# A nanobody against a Nocardioides DUF3515 protein

The target, a DUF3515 domain-containing protein from Nocardioides (possibly a single domain of it): MGPALVGCGGGDGGDGGGPVEVEAPDLAGADAAACASLLDDLPATLAGQEAREVSPGSAPAAAWGDPALVLTCGVAEPAGLDEFASCQVVDGVDWFVPPEQLDDPGGDVLMTTIGTRPRVSLLVPADLRGPTSSTALVELADPVKDDLEKVDRCG

The starting nanobody: QVQLQESGGGLVQAGGSLRLSCAASGSTSSIKFMGWYRQAPGKEREFVAAISRGGSTYYADSVKGRFTISRDNAKNTVYLQMNSLKPEDTAVYYCAVWLYSNPVFPYWGQGTQVTVSS

Folding the sequences together gives this model.
């Protein structure tokens, strides 16, 4: 296969075919097992968005749609989370969203669970903010509650 | 900021129809989407339908063809016309309203019960 055959390998707005690139957290022990259990329980479609491959394939992550909703398991505590941070509760799962991301209507939102072990993030692309992202949170609630340990609650 | 008043729930025989309404008041010029979710006993809340300010509609597969969502922007009211109702449509139906300033976390109504008897 000749590399020159691909005359345009550049990034394009039509990014519905290739795997979603993710940064894989380094997990071990019980956290790795919990993330594996969560990933096995994730729906094939999320908020009507079709599953996509993730790269690297070993990452504790899943993706849906184009542009992609991306769930990553085993993420670090986000900056700005403190005991006074407001949280958003969806069907028994507590989420933190940086206020500046909510206030930016053209930007992506990275939301992160509060009080789960391991911690999970969901990246919501700007174009999917609204009923699609809200529905995604609703659909993720049972897998998150079933597969992850609840170690704290909002407030 | 936004208050929601749902109406139109009740008891209906299978095959029947109901029309739900949800009127929004308060800071309504900032509303981007209006819609409906439902929750049956012992089940997860699920998406039913949504409509944008511009009139684009979205439906769950389970209700497509039987339910119709519409909105009256002048009255800041969303409607859900539910036809050919089945016992599995029995649920509490929640109005949801998304603002431009917070499109991920909607305002929720208190819910209205729909019961479909066989």
């Amino acid at each position: 296969m000749g590399p020159a055959l691909v005359g345009c390998g550049g990034g394009d707005g039509g990014d519905g075919g290739g795997p979603v690139e993710v940064e894989a957290p380094d997990l071990a022990g019980a956290d790795a097992a919990a993330c594996a259990s969560l990933l096995d329980d994730l729906p094939a479609t999320l908020a009507g968005q079709e599953a996509r491959e993730v790269s690297p394939g070993s990452a504790p992550a899943a993706a849906w749609g184009d542009p992609a909703l991306v769930l990553t398991c085993g993420v670090a505590e986000p900056a700005g989370l403190d005991e006074f941070a407001s949280c958003q509760v969806v069907d028994g799962v507590d989420w933190f969203v940086p206020p500046e991301q909510l206030d930016d209507p053209g930007g992506d939102v990275l939301m992160t669970t509060i009080g789960t072990r391991p911690r999970v993030s969901l990246l919501v692309p700007a174009d999917l903010r609204g009923p699609t992202s809200s529905t995604a949170l609703v659909e993720l609630a049972d897998p998150v509650k079933d597969d992850l340990e609840k170690v704290d609650r909002c407030g | 900021q936004v208050q929601l008043q749902e109406s139109g729930g009740g008891l209906v025989q299978a095959g029947g129809s109901l029309r739900l309404s949800c009127a929004a008041s308060g800071s309504t010029s900032s509303i981007k989407f209006m819609g409906w979710y439902r929750q049956a006993p012992g089940k997860e809340r699920e998406f039913v339908a949504a409509i944008s300010r511009g009139g684009s509609t979205y439906y769950a597969d389970s209700v497509k063809g039987r339910f119709t969502i519409s909105r009256d922007n002048a009255k800041n009211t969303v409607y859900l016309q539910m036809n050919s109702l089945k016992p599995e449509d029995t649920a509490v139906y929640y109005c949801a309203v998304w603002l431009y300033s917070n499109p991920v976390f909607p305002y929720w109504g208190q819910g209205t019960q729909v019961t479909v008897s066989s």

The site combines a hydrophobic patch on the target, including Val90, Val97, Met111 and Leu137, with a loop and helix running from Arg129 to Thr135. The nanobody meets it with all three CDR loops and several framework residues. Numbering is sequential along each chain and follows no antibody scheme.

All structures and binding effects described here are computed predictions, not measurements. Each candidate is built from, and compared with, the best design so far, called the current lead.

## The large side chains of CDR3

The first candidate carries Phe105Trp, and predicted binding is weaker. The nanobody's Phe105 rests on target Gln88, Val90, Val97, Leu102, Met111 and Leu137. With tryptophan, the nanobody docks differently, and this residue keeps Met111 and Leu137 but otherwise lies against target Gly130, Ser133 and Ser134. The double ring may be too bulky for the original spot.

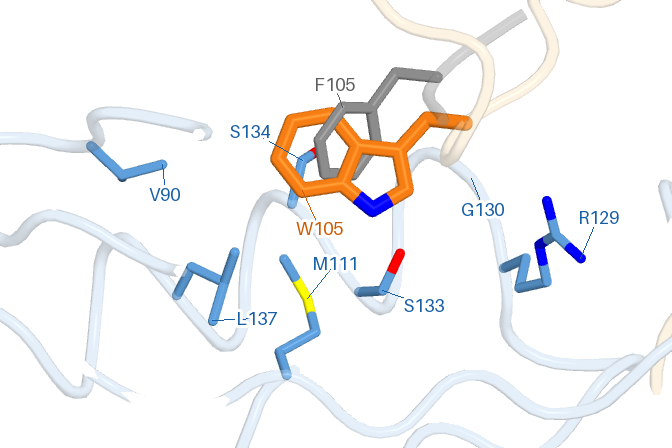
Phe105Trp, with the old binder laid onto the new pose, showing the old side chain in gray, the new one in orange and target residues including Val90, Met111, Ser134 and Leu137 in blue. Here and below, any dashes link polar atoms that lie close in one sampled model; a bond that most other predictions lack is treated as absent in the text.

With Trp98Ile, computed binding goes down sharply. The nanobody's Trp98 covers target Gly130, Pro131 and Ser134 and forms a hydrogen bond with that serine. Isoleucine has neither a broad ring nor a side-chain donor, which may be why no reliable complex emerges.

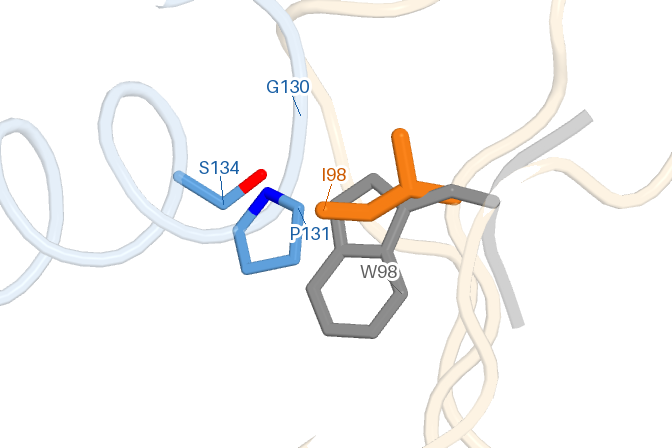
Trp98Ile, overlaid on the earlier pose, beside target Gly130, Pro131 and Ser134.

Combining Ser101Tyr, Phe105Leu and Pro106Phe is predicted to be very harmful. In the current lead, Ser101 only grazes target Leu102, and Pro106 only grazes target Ser134. This candidate enlarges both while removing the ring from the hydrophobic patch. Its placement on the target becomes uncertain, and the blame cannot be assigned to one change.

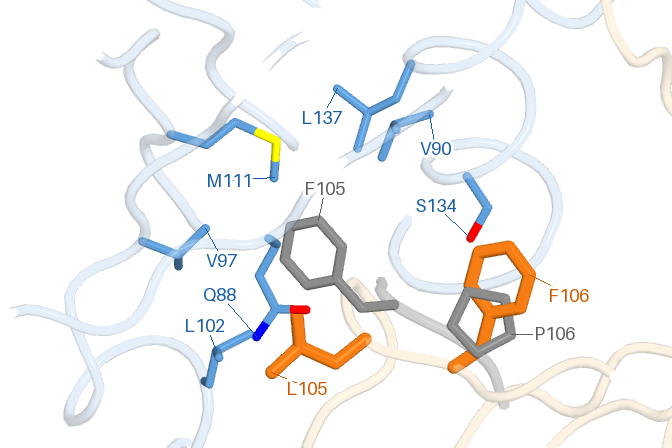
Phe105Leu and Pro106Phe, overlaid on the earlier pose, with target Val90, Val97, Met111, Ser134 and Leu137.

## Around target Pro131 and the hydrophobic patch

Ala50Tyr, in CDR2, is expected to enhance affinity. Both side chains touch target Pro131, but tyrosine offers an aromatic face, often a good partner for a proline ring. Elsewhere, nanobody Arg45 gains contact with target Val138 and nanobody Phe33 loses target Gly130, so a small overall shift may also contribute. This candidate becomes the current lead.

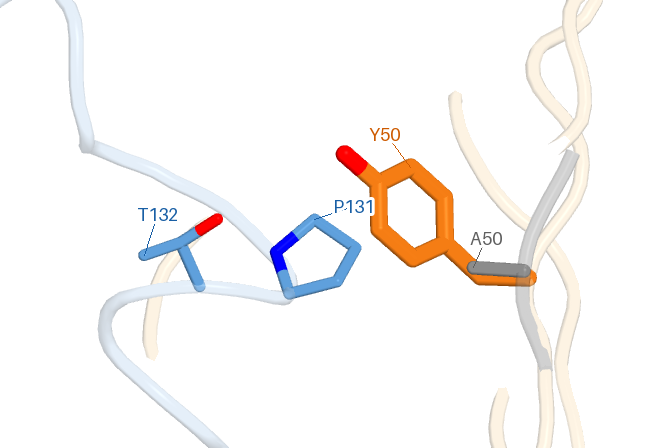
Ala50Tyr beside target Pro131 and Thr132.

When the same position takes Tyr50Leu, the modelled interaction gets much weaker. The ring against target Pro131 is gone, and no dependable pose is found. Since the smaller alanine works here, lost bulk is an unlikely explanation; leucine's branched shape may fit poorly.

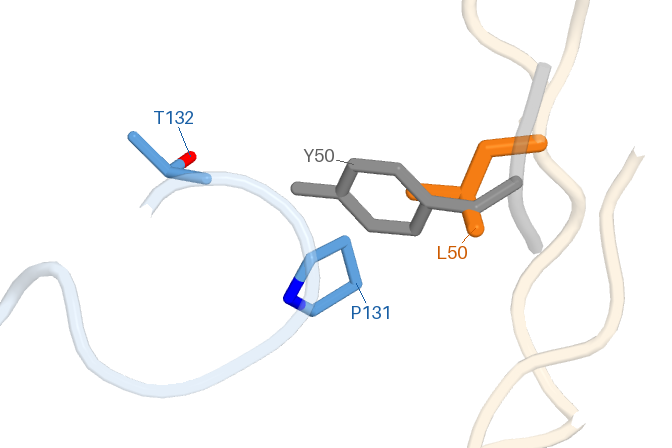
Tyr50Leu beside target Pro131 and Thr132.

Phe33Val, in CDR1, is expected to reduce affinity. Valine still reaches target Pro131, as phenylalanine does, but presumably covers it less well than a flat ring.

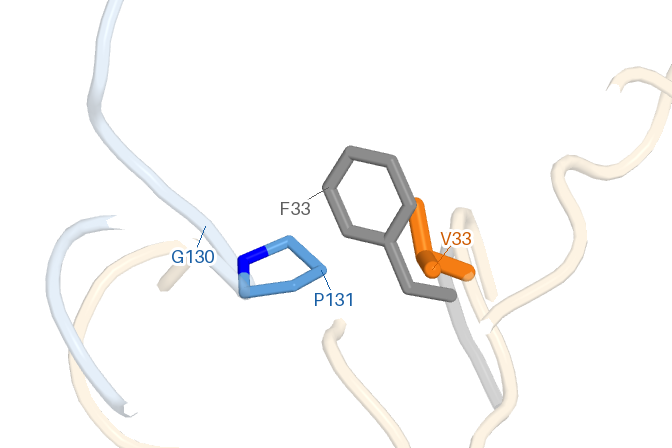
Phe33Val beside target Gly130 and Pro131.

The next candidate joins Phe33Val, Tyr50Phe and Phe105Met, and predicted binding is far weaker. It alters both rings on target Pro131 and puts a flexible chain in place of the ring on the hydrophobic patch, leaving no trustworthy pose. Phe33Val is unfavorable alone, but the shares of the other two changes are unknown.

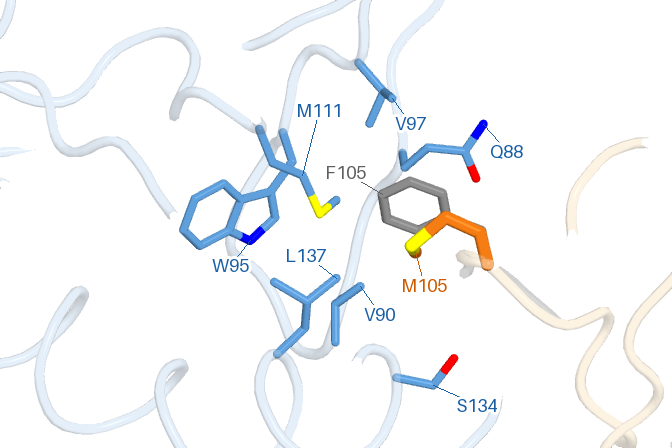
Phe105Met with target Gln88, Val90, Trp95, Val97, Met111, Ser134 and Leu137.

For Phe105Ile, computed binding stays about level. In the current lead, Phe105 contacts target Gln88, Val90, Trp95, Val97, Met111 and Leu137. Isoleucine retains only Gln88 and Met111, and nanobody Trp98 loses target Gly130. The contacts do not explain why this costs so little, but a ring appears not to be essential. The current lead keeps Phe105.

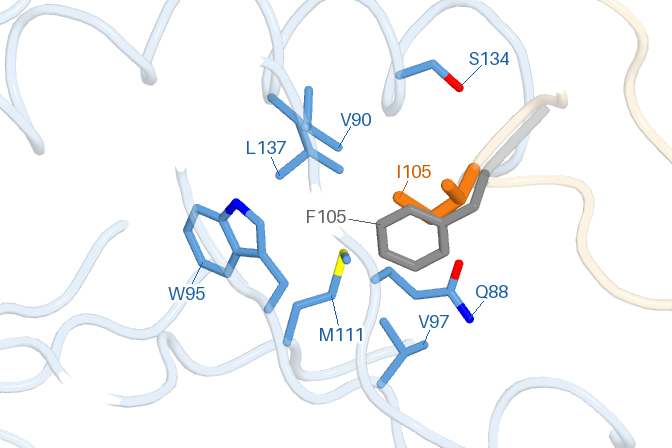
Phe105Ile with target Gln88, Val90, Trp95, Val97, Met111 and Leu137.

With Phe33Gly, computed binding goes down. Glycine has no side chain to lay on target Pro131, and a new contact between nanobody Val104 and target Ser133 does not make up for it. Together with the valine result, this suggests that position 33 benefits from a large ring.

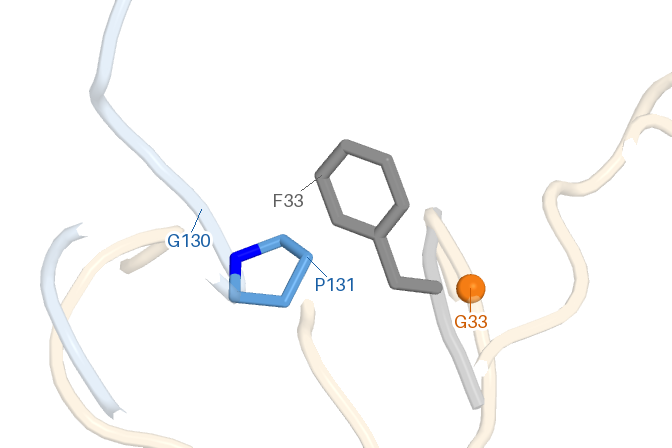
Phe33Gly beside target Gly130 and Pro131.

Tyr50His is predicted to be harmless, though no better. Histidine keeps the contact with target Pro131, so a smaller, more polar flat ring seems able to stand in for tyrosine. Tyr50 remains in the current lead.

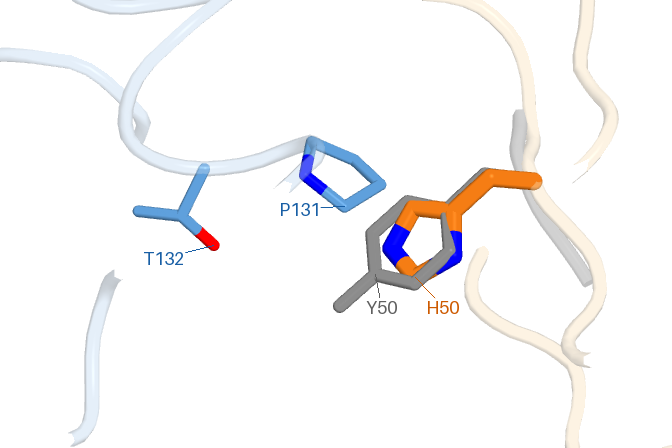
Tyr50His beside target Pro131 and Thr132.

## CDR3 near target Leu102 and Arg129

Asn102Met leaves the modelled interaction essentially unchanged. The nanobody's asparagine only brushes target Gln88 and Leu102, and methionine finds no lasting contact, although nanobody Val104 picks up target Ser133. A hydrophobic side chain probably adds little without a surface to settle on. The change is not kept.

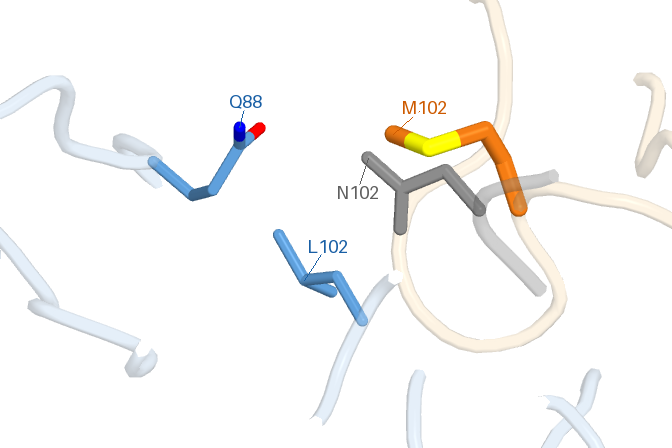
Asn102Met near target Gln88 and Leu102.

With Pro103Asp, predicted binding is stronger. The nanobody's proline lies against target Arg129 and makes a backbone-to-backbone hydrogen bond with target Gly130. Aspartate preserves both and adds a salt bridge to the positively charged arginine, the likely source of the gain. This candidate is now the current lead.

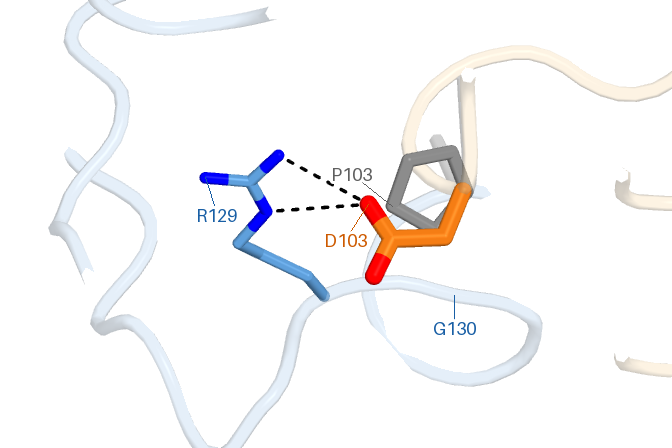
Pro103Asp beside target Arg129 and Gly130.

## Across the CDR loops

Phe33Tyr, Tyr58Phe and Ser101Asn together are predicted to be helpful. Tyr33 keeps an aromatic ring on target Pro131, nanobody position 58 has no stable contact before or after, and Asn101 comes lightly against target Leu102 and Asp103. The nanobody's own Asp103 also gains packing with target Gly130, and its Phe105 with target Met111. No single change can take the credit, and all three pass into the current lead.

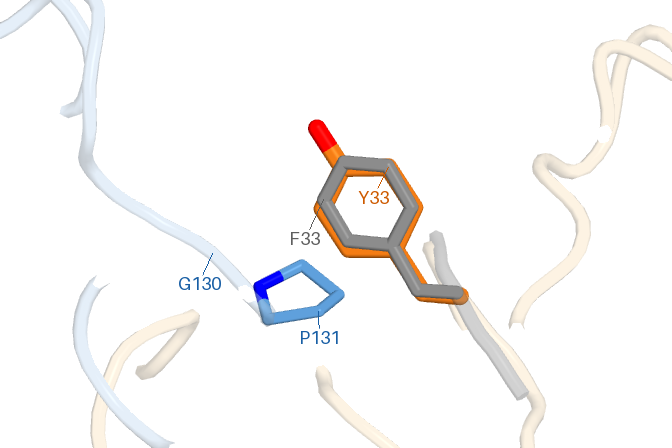
Phe33Tyr beside target Gly130 and Pro131.

Pro106Asp is expected to reduce affinity greatly. Either residue makes only glancing contact with target Ser134. Nearby, nanobody Val104 gains contacts with target Val109, Met111 and Ser133, while nanobody Asp103 loses its packing on target Gly130. Proline may be holding CDR3 in a useful shape, or a negative charge may be unwelcome on this acidic target. Either way, extra contacts need not mean stronger predicted binding.

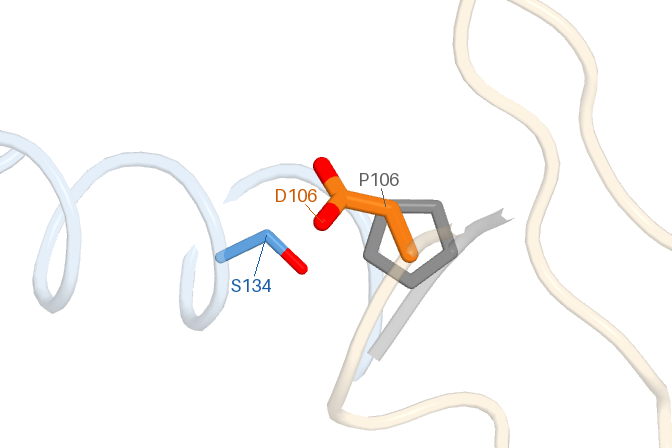
Pro106Asp beside target Ser134.

After Tyr50Ala, which restores the starting residue, computed binding is about the same. Alanine still touches target Pro131. Nanobody Tyr37 gains a hydrogen bond to the backbone of target Thr135, while nanobody Asp103 loses packing on target Gly130. The earlier advantage of Tyr50 thus seems to depend on the surrounding residues. The current lead is retained.

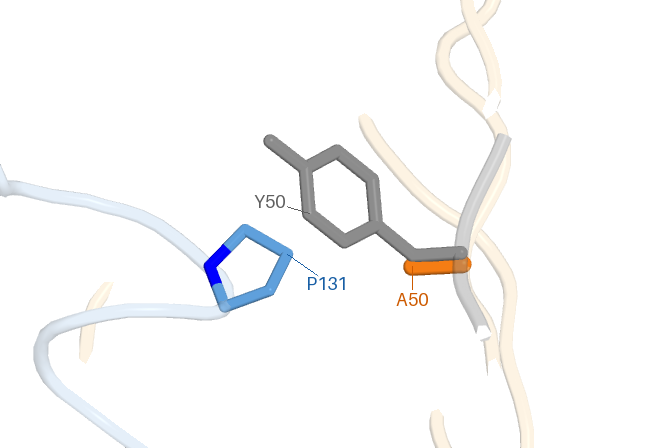
Tyr50Ala beside target Pro131.

## The whole interface

The best design carries Phe33Tyr, Ala50Tyr, Tyr58Phe, Ser101Asn and Pro103Asp. Its predicted binding is far stronger than that of the starting nanobody, and its interface is modelled with confidence.

Its sequence: QVQLQESGGGLVQAGGSLRLSCAASGSTSSIKYMGWYRQAPGKEREFVAYISRGGSTFYADSVKGRFTISRDNAKNTVYLQMNSLKPEDTAVYYCAVWLYNNDVFPYWGQGTQVTVSS

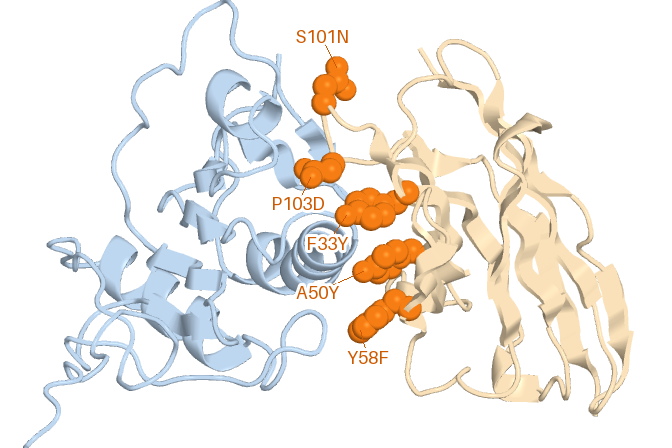
The final complex, with the target in pale blue, the nanobody in pale orange and the side chains that differ from the start as orange spheres.

Around target Pro131, the predictions favor an aromatic ring at nanobody position 33 and tryptophan at 98, which also hydrogen-bonds to target Ser134. Position 50 accepts tyrosine, histidine or, in the final setting, alanine. In CDR3, they favor aspartate at 103 to pair with target Arg129, and proline at 106. Phe105 spans the hydrophobic patch, although isoleucine does about as well.

The framework supplies further contacts in the model: Tyr37 hydrogen-bonds to target Pro131 and Thr135, Phe47 lies on target Thr135, and Arg45 forms a salt bridge with target Asp91. Nanobody Glu44 sits near the like charge of target Asp142. None of these positions is varied, so their importance is untested.

The predictions argue against small side chains at nanobody position 33, leucine at 50, isoleucine at 98, tryptophan at 105 and aspartate at 106. Overall, they favor flat rings against target Pro131, a moderately sized hydrophobic group on the patch and a negative charge beside target Arg129.